The target is a bacterial biotin/lipoyl attachment protein.

Target sequence: MATTEVTSEVIGSVWKVEKAAGDALAEGDLIMILESMKMEIPVEAPVAGTLSELKVAPEDSVEEDQVLCLIES

Starting antibody Fv, numbered sequentially along each chain: VH: QVQLQQSGTELKKPGASVKISCKATGYNFRLSYMEWIKQRPGHGLEWIGEIFVYDDKTNYNENFKGKATFTANTSSNTVYMQLSSLTSEDSAVYYCARQGPPGLLDYWGQGTLVTVSA VL: DIVMTQSQKFMSTSVGDRVSVTCKASQNIRNHLAWYQEKPGQSPKTLIYSATSRFSGVPDRFTGSASGTDFTLTITNVQSEDLAEYFCQQYYSGTWTFGGGTKLEIK

Predicted starting complex, target first:
Amino acid sequence: MATTEVTSEVIGSVWKVEKAAGDALAEGDLIMILESMKMEIPVEAPVAGTLSELKVAPEDSVEEDQVLCLIES
Amino acid sequence: QVQLQQSGTELKKPGASVKISCKATGYNFRLSYMEWIKQRPGHGLEWIGEIFVYDDKTNYNENFKGKATFTANTSSNTVYMQLSSLTSEDSAVYYCARQGPPGLLDYWGQGTLVTVSA
Amino acid sequence: DIVMTQSQKFMSTSVGDRVSVTCKASQNIRNHLAWYQEKPGQSPKTLIYSATSRFSGVPDRFTGSASGTDFTLTITNVQSEDLAEYFCQQYYSGTWTFGGGTKLEIK
Repeated sequence: MATTEVTSEVIGSVWKVEKAAGDALAEGDLIMILESMKMEIPVEAPVAGTLSELKVAPEDSVEEDQVLCLIES
Repeated sequence: QVQLQQSGTELKKPGASVKISCKATGYNFRLSYMEWIKQRPGHGLEWIGEIFVYDDKTNYNENFKGKATFTANTSSNTVYMQLSSLTSEDSAVYYCARQGPPGLLDYWGQGTLVTVSA
Repeated sequence: DIVMTQSQKFMSTSVGDRVSVTCKASQNIRNHLAWYQEKPGQSPKTLIYSATSRFSGVPDRFTGSASGTDFTLTITNVQSEDLAEYFCQQYYSGTWTFGGGTKLEIK
């Protein structure tokens, strides 16, 4: 069993969260959309697995390299 | 540059259906929510609902469930709204509008006039 | 549904004046309030989002403000091109709803 940390590549905020804890994920699935500098930044699953934890919610600020969610595979 | 181009004026009889198109350019179409708005003189603006293009998930205003149906075609960067069982109450200008962060309707189509008359 | 009330249906003013368009929400919507301008023959255009933030390209004479559930769009130094209908809209939750609109006439 492996835990993958999905991190933010940008400083910004969470606009939309499209998955919930417990959801099955395929590689490339959209998990959430961040907003940075008025641009939509997709956060996609880097691996297949189960979304085990969301660490952020809509309107939360995020920092570069901040862990956004965990995937168990 | 963001642009939303809607299909042209529709003249319909009661009981018919109509399908309005909204072609989008200038942004990431797949990551967008597209909203539909009805405008009648004297009734202001009404939100009909939305579609998230990525997964075709739709949310409808309760007053338009069964009346409006949204679809999207990512090959043509186009969203559609179909209105069924038309009555004179459906005569209006219909807008598509993109939802942008943080949740505003930042770009609007030019509007499509639908007229329903016997 | 959250009811958005614009009690002023019609307003008349002169170039150079200051006017305020008001909008009241039936419940707390935080700052999730937008203002749109619809000029004759044109589709709506976004003026203000998040209650107070100007959309790109909007002149600084347009100002949004809020107090509790009362929201105001203020136009200073009114220009002839400000002839339009102004709508508020909540995007806080549930079914999104618009105010009934305020038509501004410029003399």

All structures and binding effects described here are computed predictions, not measurements.

## Variant 1

Heavy Gly100Thr and Pro102Asn with light Arg30Asn rank far lower than the starting design, and no reliable binding pose emerges. Light Arg30 originally forms a salt bridge with target Glu59, which neutral asparagine cannot reproduce. Heavy Gly100 and Pro102 only graze target Trp15, but may help shape their loop.

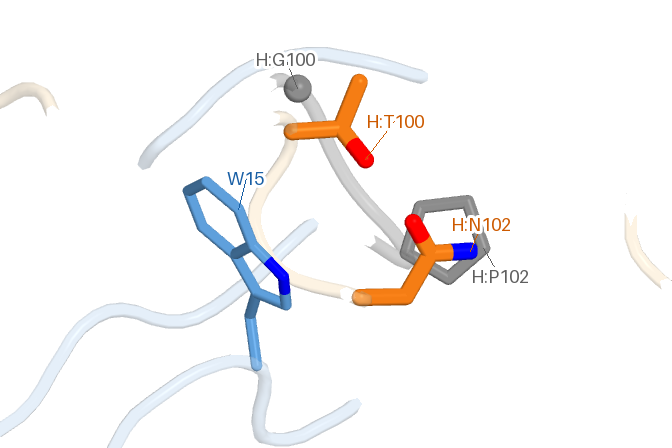
Heavy Pro102Asn and Gly100Thr near target Trp15, overlaid on the earlier pose, with old side chains gray, new ones orange and target residues blue. Dashes in these pictures mark polar contacts in a single prediction; the discussion ignores those that don't recur across predictions.

## Variant 2

Heavy Leu31Ile, Pro102Ala and Gly103Arg are predicted to diminish binding. In the starting design, heavy Leu31 packs against target Leu30 and Pro42, while the other two residues skim target Trp15. Altered branching at 31 or bulk at 103 could disturb the fit, but the variant's pose is too uncertain to tell.

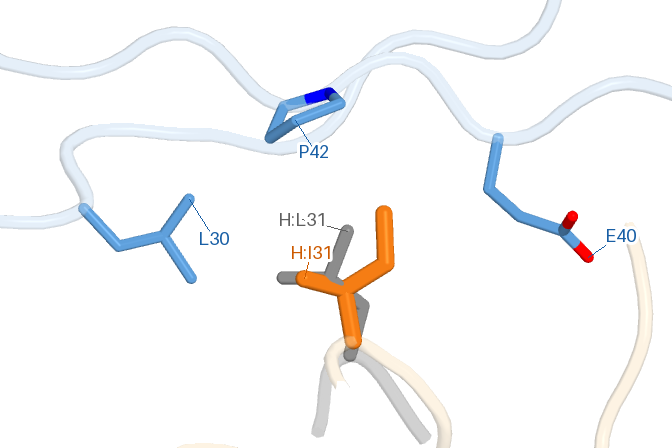
Heavy Leu31Ile with target Leu30, Glu40 and Pro42.

## Variant 3

With heavy Tyr33Phe and Phe52Leu and light Arg30Val, predicted affinity decreases sharply. Heavy Tyr33 rests against target Lys16 and hydrogen-bonds to Glu18, and heavy Phe52 covers target Glu18, Leu30 and Ile33. The changes remove a hydroxyl, an aromatic ring and the charge that pairs with target Glu59. Any of these losses could explain why no dependable pose remains.

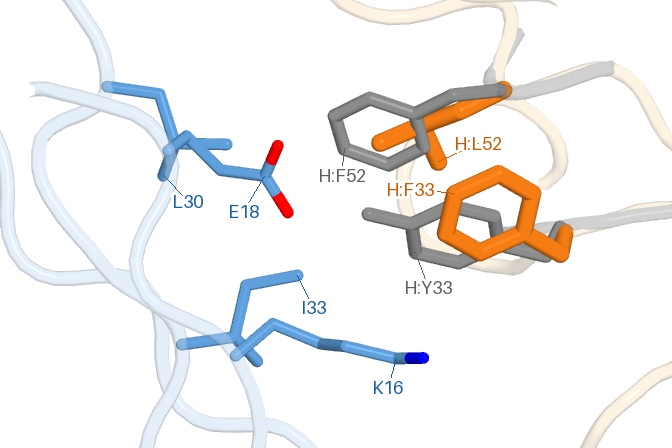
Heavy Phe52Leu and Tyr33Phe overlaid on the earlier pose, with target Lys16, Glu18, Leu30 and Ile33.

## Variant 4

The predicted effect of heavy Gly100Pro and light His32Asn is negative. Light His32 hydrogen-bonds to target Glu59, which the shorter asparagine may not reach. Proline also restricts the backbone where glycine allows freedom. The new pose is uncertain, so neither explanation is established.

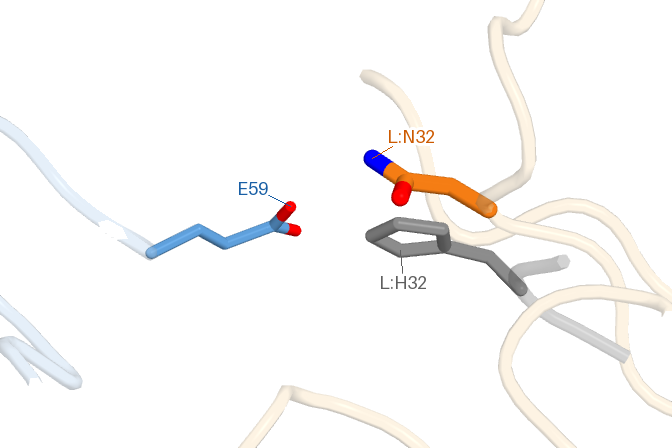
Light His32Asn with target Glu59.

## Variant 5

Heavy Asp55Asn and Arg98Tyr are predicted to boost binding, and this variant becomes the current lead. Heavy position 98 exchanges a salt bridge with target Glu40 for a hydrogen bond, and the heavy Pro101 backbone gains a hydrogen bond to target Lys38. Tyrosine may seat the loop better while still satisfying the carboxylate. Heavy position 55 has no stable contact before or after, though removing its charge could suit this acidic target.

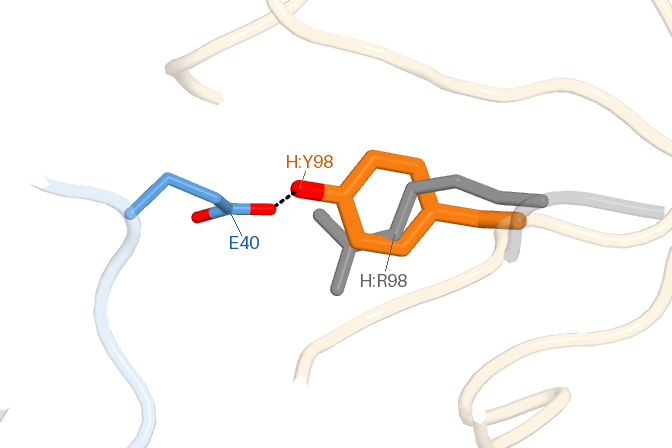
Heavy Arg98Tyr with target Glu40.

## Variant 6

Combining heavy Phe52Tyr, Pro101Gln and Gly103Trp is expected to give a much weaker binder than the current lead, with no credible pose. Heavy Pro101 normally nestles against target Trp15, Glu35 and Glu40, and flexible glutamine probably fits there less well. The changes also add a large ring near target Trp15 and a hydroxyl near the hydrophobic pair of target Leu30 and Ile33.

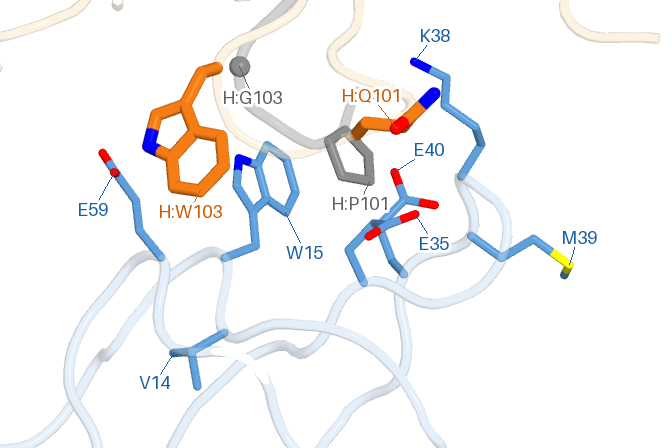
Heavy Pro101Gln and Gly103Trp overlaid on the earlier pose, with target residues including Trp15, Glu35, Lys38 and Glu40.

## Variant 7

Heavy Leu31Ile, Tyr33Thr and Pro101Gly rank lower, and the antibody adopts a different pose. Heavy Ile31 leaves target Leu30 and Pro42 and merely brushes Glu40. Heavy Thr33 makes a backbone hydrogen bond to target Glu40 in place of tyrosine's contacts with Lys16 and Glu18. Heavy Gly101 retains only a faint touch on target Trp15. The lost rings plausibly help anchor the original orientation.

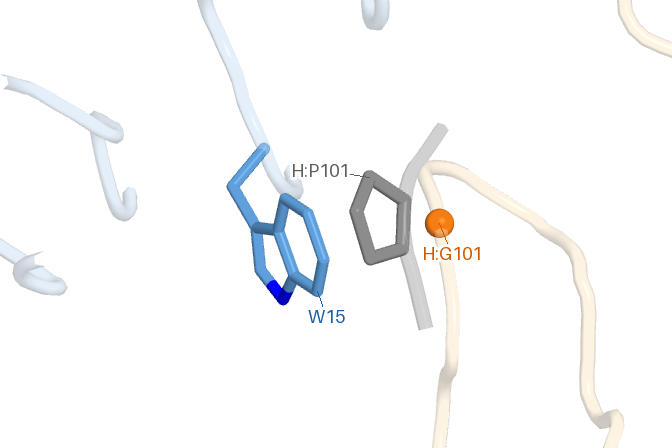
Heavy Pro101Gly near target Trp15, with the old binder overlaid on the new pose.

## Variant 8

Predicted affinity decreases steeply with heavy Asn28Ser, Leu31Ile and Tyr54Met. In the current lead, heavy Asn28 hydrogen-bonds to target Glu40, while heavy Tyr54 lies against target Leu30 and hydrogen-bonds to its backbone. Serine is shorter and methionine lacks the hydroxyl, so both bonds may be lost, although the variant cannot be reliably placed.

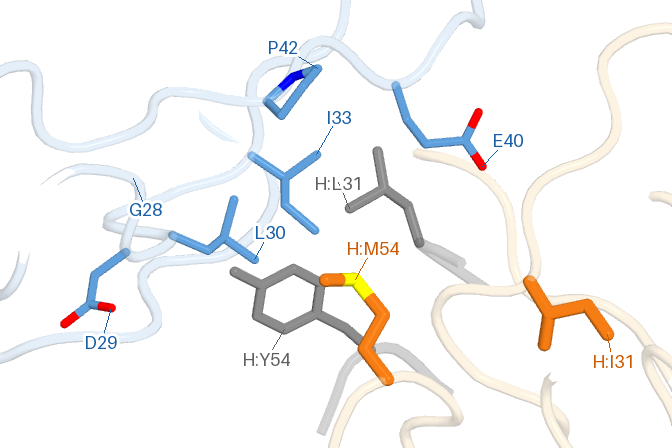
Heavy Leu31Ile and Tyr54Met overlaid on the earlier pose, with target residues including Leu30, Ile33, Glu40 and Pro42.

## Variant 9

Heavy Gly100Phe and Leu104Met have a strongly negative predicted effect and leave the pose unresolved. Heavy Gly100 lightly touches target Trp15 and Glu40, and heavy Leu104 grazes target Lys38. Threonine, proline and phenylalanine at 100 have now each appeared in lower-ranked variants, suggesting a need for glycine's small size or flexibility, though none is tested alone.

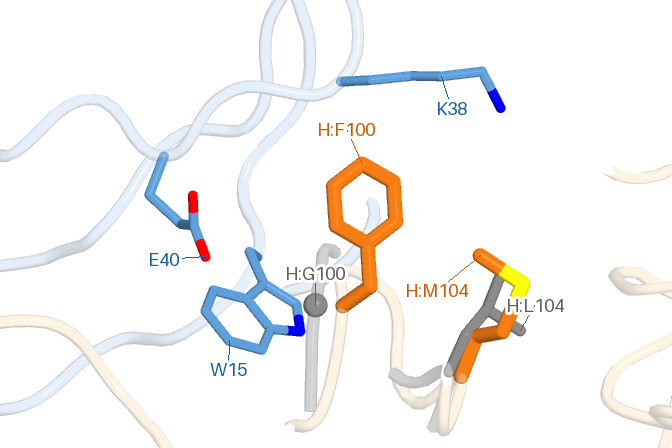
Heavy Gly100Phe and Leu104Met with target Trp15, Lys38 and Glu40.

## Variant 10

A weaker binder is expected from heavy Tyr27Trp and Phe52Tyr, and the pose is again uncertain. Heavy Tyr27 has no persistent target contact in the current lead, so tryptophan might act through loop shape. At heavy position 52, the added hydroxyl may fit poorly where phenylalanine meets target Glu18, Leu30 and Ile33.

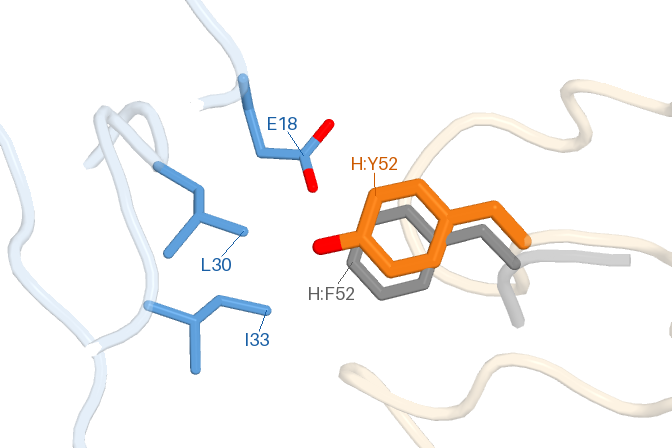
Heavy Phe52Tyr with target Glu18, Leu30 and Ile33.

## Variant 11

Heavy Leu104Pro with light Tyr49Asp and Trp96Leu ranks higher, and all three changes enter the current lead. Light position 49, in the framework, goes from grazing target Lys38 to forming a salt bridge with it. Heavy Pro104 gives up leucine's slight contact with that lysine, and light position 96 makes no stable contact in either form. Heavy Leu31 adds packing against target Glu40, while heavy Gln99 loses its hydrogen bond to target Lys16. The new charge pair is a plausible contributor, but its effect is not isolated.

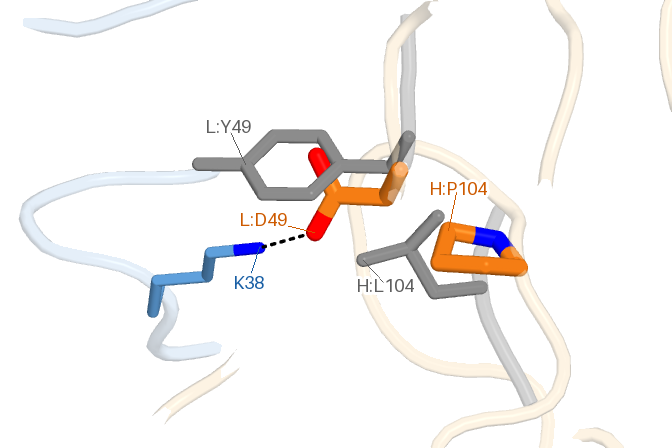
Light Tyr49Asp and heavy Leu104Pro with target Lys38.

## Variant 12

Predicted affinity increases greatly with heavy Val53Ile and Asp56Gly, making this the current lead. Neither position holds a lasting target contact before or after, so direct contacts do not explain the gain. Elsewhere, heavy Tyr27 now packs against and hydrogen-bonds to target Glu40, and heavy Pro101 reaches target Met39. The changes may reshape their loop or reduce repulsion from the acidic target.

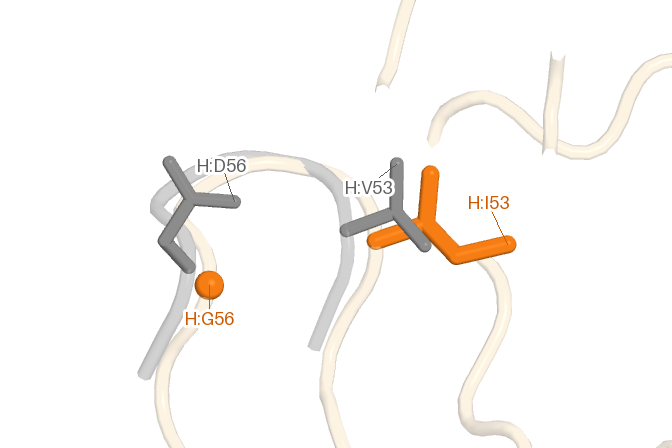
Heavy Val53Ile and Asp56Gly, with no target residue close enough to be drawn.

## Variant 13

Heavy Tyr27Lys and Tyr33Gly rank far below the current lead and yield no trustworthy pose. Lysine could in principle pair with target Glu40, but lacks the ring that heavy Tyr27 lays against it. Glycine at 33 removes the entire side chain that engages target Lys16 and Glu18.

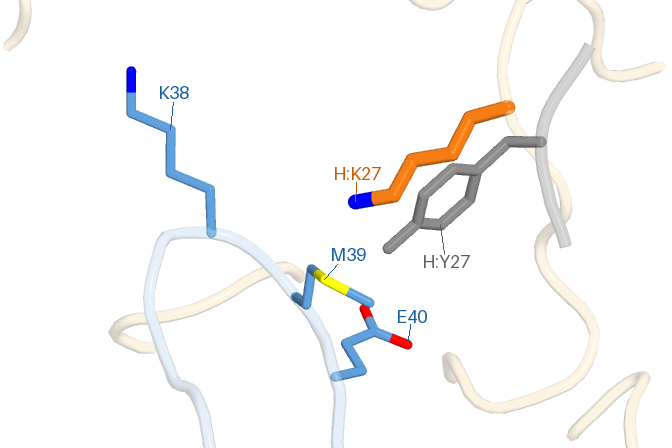
Heavy Tyr27Lys with target Lys38, Met39 and Glu40.

## Variant 14

Heavy Leu31Ser and light Phe55Tyr are predicted to diminish binding substantially. Heavy Ser31 keeps contact with target Pro42 but loses Leu30 and Glu40, and light position 55 no longer brushes target Lys38. Heavy Phe52 loses its packing on target Glu18, and heavy Pro101 its backbone bond to target Lys38. Hydrogen bonds gained from heavy Gln99 to target Lys16 and from the heavy Pro102 backbone to target Trp15 apparently do not compensate. Serine is probably too small and polar for this patch.

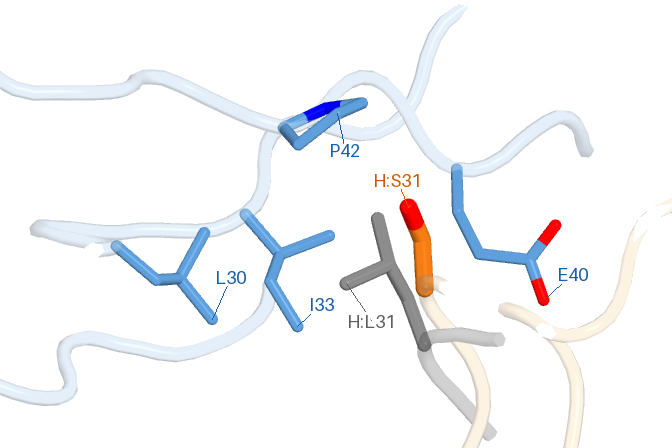
Heavy Leu31Ser with target Leu30, Ile33, Glu40 and Pro42.

## Variant 15

With heavy Leu31Val and light Asp49Tyr, predicted affinity is essentially unchanged, and the current lead stays. Heavy Val31 preserves leucine's contacts and adds target Ile33, while light Tyr49 packs against target Lys38 in place of the salt bridge. Hydrogen bonds appear between heavy Tyr54 and the target Leu30 backbone, and between the heavy Pro102 backbone and target Trp15. Either both changes are tolerated or their effects cancel, so the salt bridge appears dispensable in this combination.

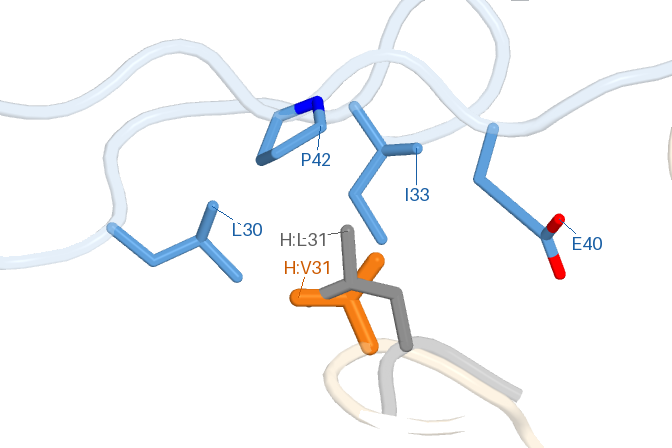
Heavy Leu31Val with target Leu30, Ile33, Glu40 and Pro42.

## Variant 16

The predicted effect of heavy Tyr54Ser and Gly103Ser is strongly negative, with no well-defined pose. Serine at 54 cannot supply the broad surface that tyrosine presents to target Leu30. Heavy Gly103 skims target Trp15, and even a small side chain there might crowd the site or strain the loop.

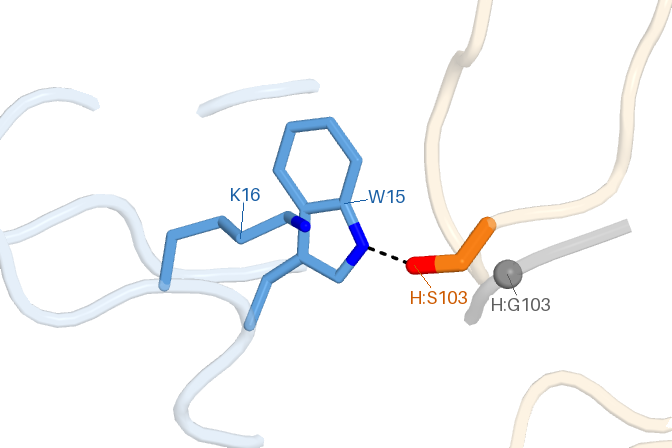
Heavy Gly103Ser with target Trp15 and Lys16.

## Variant 17

Heavy Tyr33Gly, Tyr98Asn and Asp106Glu are expected to make a far weaker binder, whose placement is uncertain. Two rings that combine packing with hydrogen bonding disappear: heavy Tyr33 at target Lys16 and Glu18, and heavy Tyr98 at target Glu40. These losses seem likelier causes than lengthening heavy Asp106, which has only marginal contact with target Lys38.

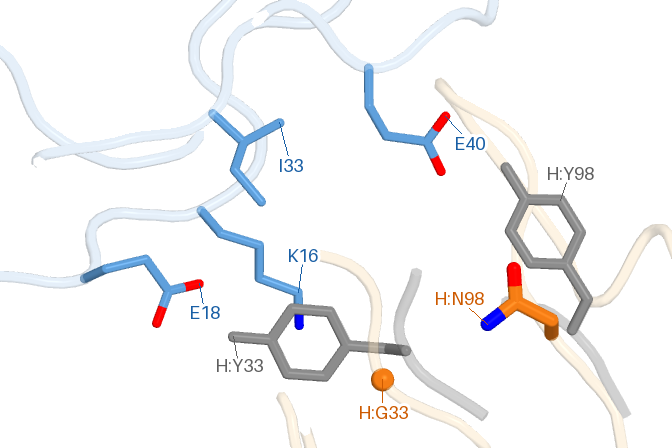
Heavy Tyr33Gly and Tyr98Asn overlaid on the earlier pose, with target Lys16, Glu18, Ile33 and Glu40.

## Variant 18

Heavy Tyr27Phe, Phe52His and Gln99Ile rank much lower and give no convincing pose. Phenylalanine at 27 lacks the hydroxyl for bonding to target Glu40. Histidine at 52 offers a smaller, more polar ring to target Leu30 and Ile33, and branched isoleucine may not reproduce the fit of heavy Gln99 against target Trp15.

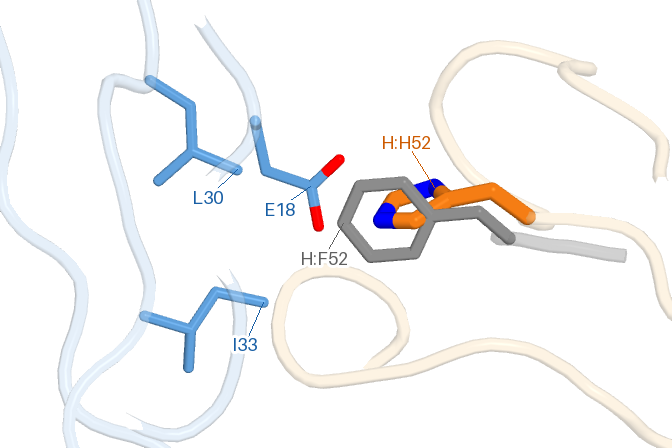
Heavy Phe52His overlaid on the earlier pose, with target Glu18, Leu30 and Ile33.

## The final design

Variant 12 is the best design overall, ranking far above the start with a confidently predicted interface. It carries heavy Val53Ile, Asp55Asn, Asp56Gly, Arg98Tyr and Leu104Pro, and light Tyr49Asp and Trp96Leu.

Final sequence: VH: QVQLQQSGTELKKPGASVKISCKATGYNFRLSYMEWIKQRPGHGLEWIGEIFIYNGKTNYNENFKGKATFTANTSSNTVYMQLSSLTSEDSAVYYCAYQGPPGPLDYWGQGTLVTVSA VL: DIVMTQSQKFMSTSVGDRVSVTCKASQNIRNHLAWYQEKPGQSPKTLIDSATSRFSGVPDRFTGSASGTDFTLTITNVQSEDLAEYFCQQYYSGTLTFGGGTKLEIK

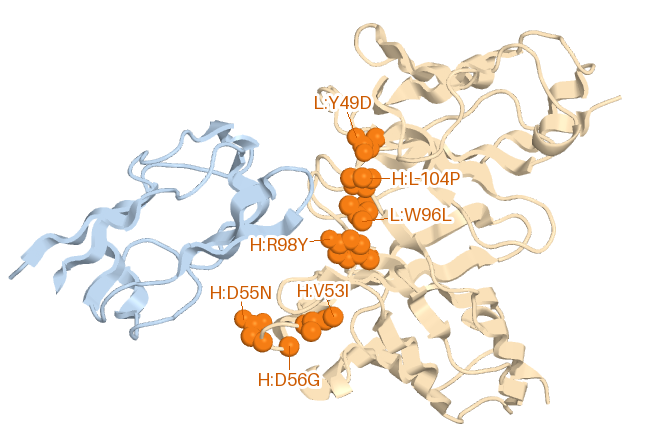
The final complex, with the target pale blue, the binder pale orange and side chains that differ from the start as orange spheres.

## What the predictions favor

The predictions favor hydrophobic cover over target Leu30, Ile33 and Pro42, supplied by heavy Phe52, Tyr54 and Leu31, with valine a possible alternative at 31. They also favor tyrosines that both pack and hydrogen-bond: heavy Tyr27 and Tyr98 at target Glu40, and heavy Tyr33 at target Lys16 and Glu18. Around target Trp15, the preferred loop keeps heavy Gln99, glycines at 100 and 103, and Pro101, which also contacts target Glu35 and Lys38 through Glu40.

Complementary polar residues complete the modelled interface. Light Arg30 and His32 meet target Glu59, heavy Arg30 pairs with target Glu44, and heavy Lys57 with target Glu18. Target Lys38 accepts aspartate or, apparently, tyrosine at light 49. Removing the acidic side chains at heavy 55 and 56 accompanies predicted gains despite their lack of direct contact.

The predictions disfavor stripping away the contacting rings, replacing heavy Phe52, placing serine at heavy 31, adding side chains at heavy 100 or 103, and removing the partners of target Glu59. Because every variant combines changes, these preferences remain inferences about individual positions.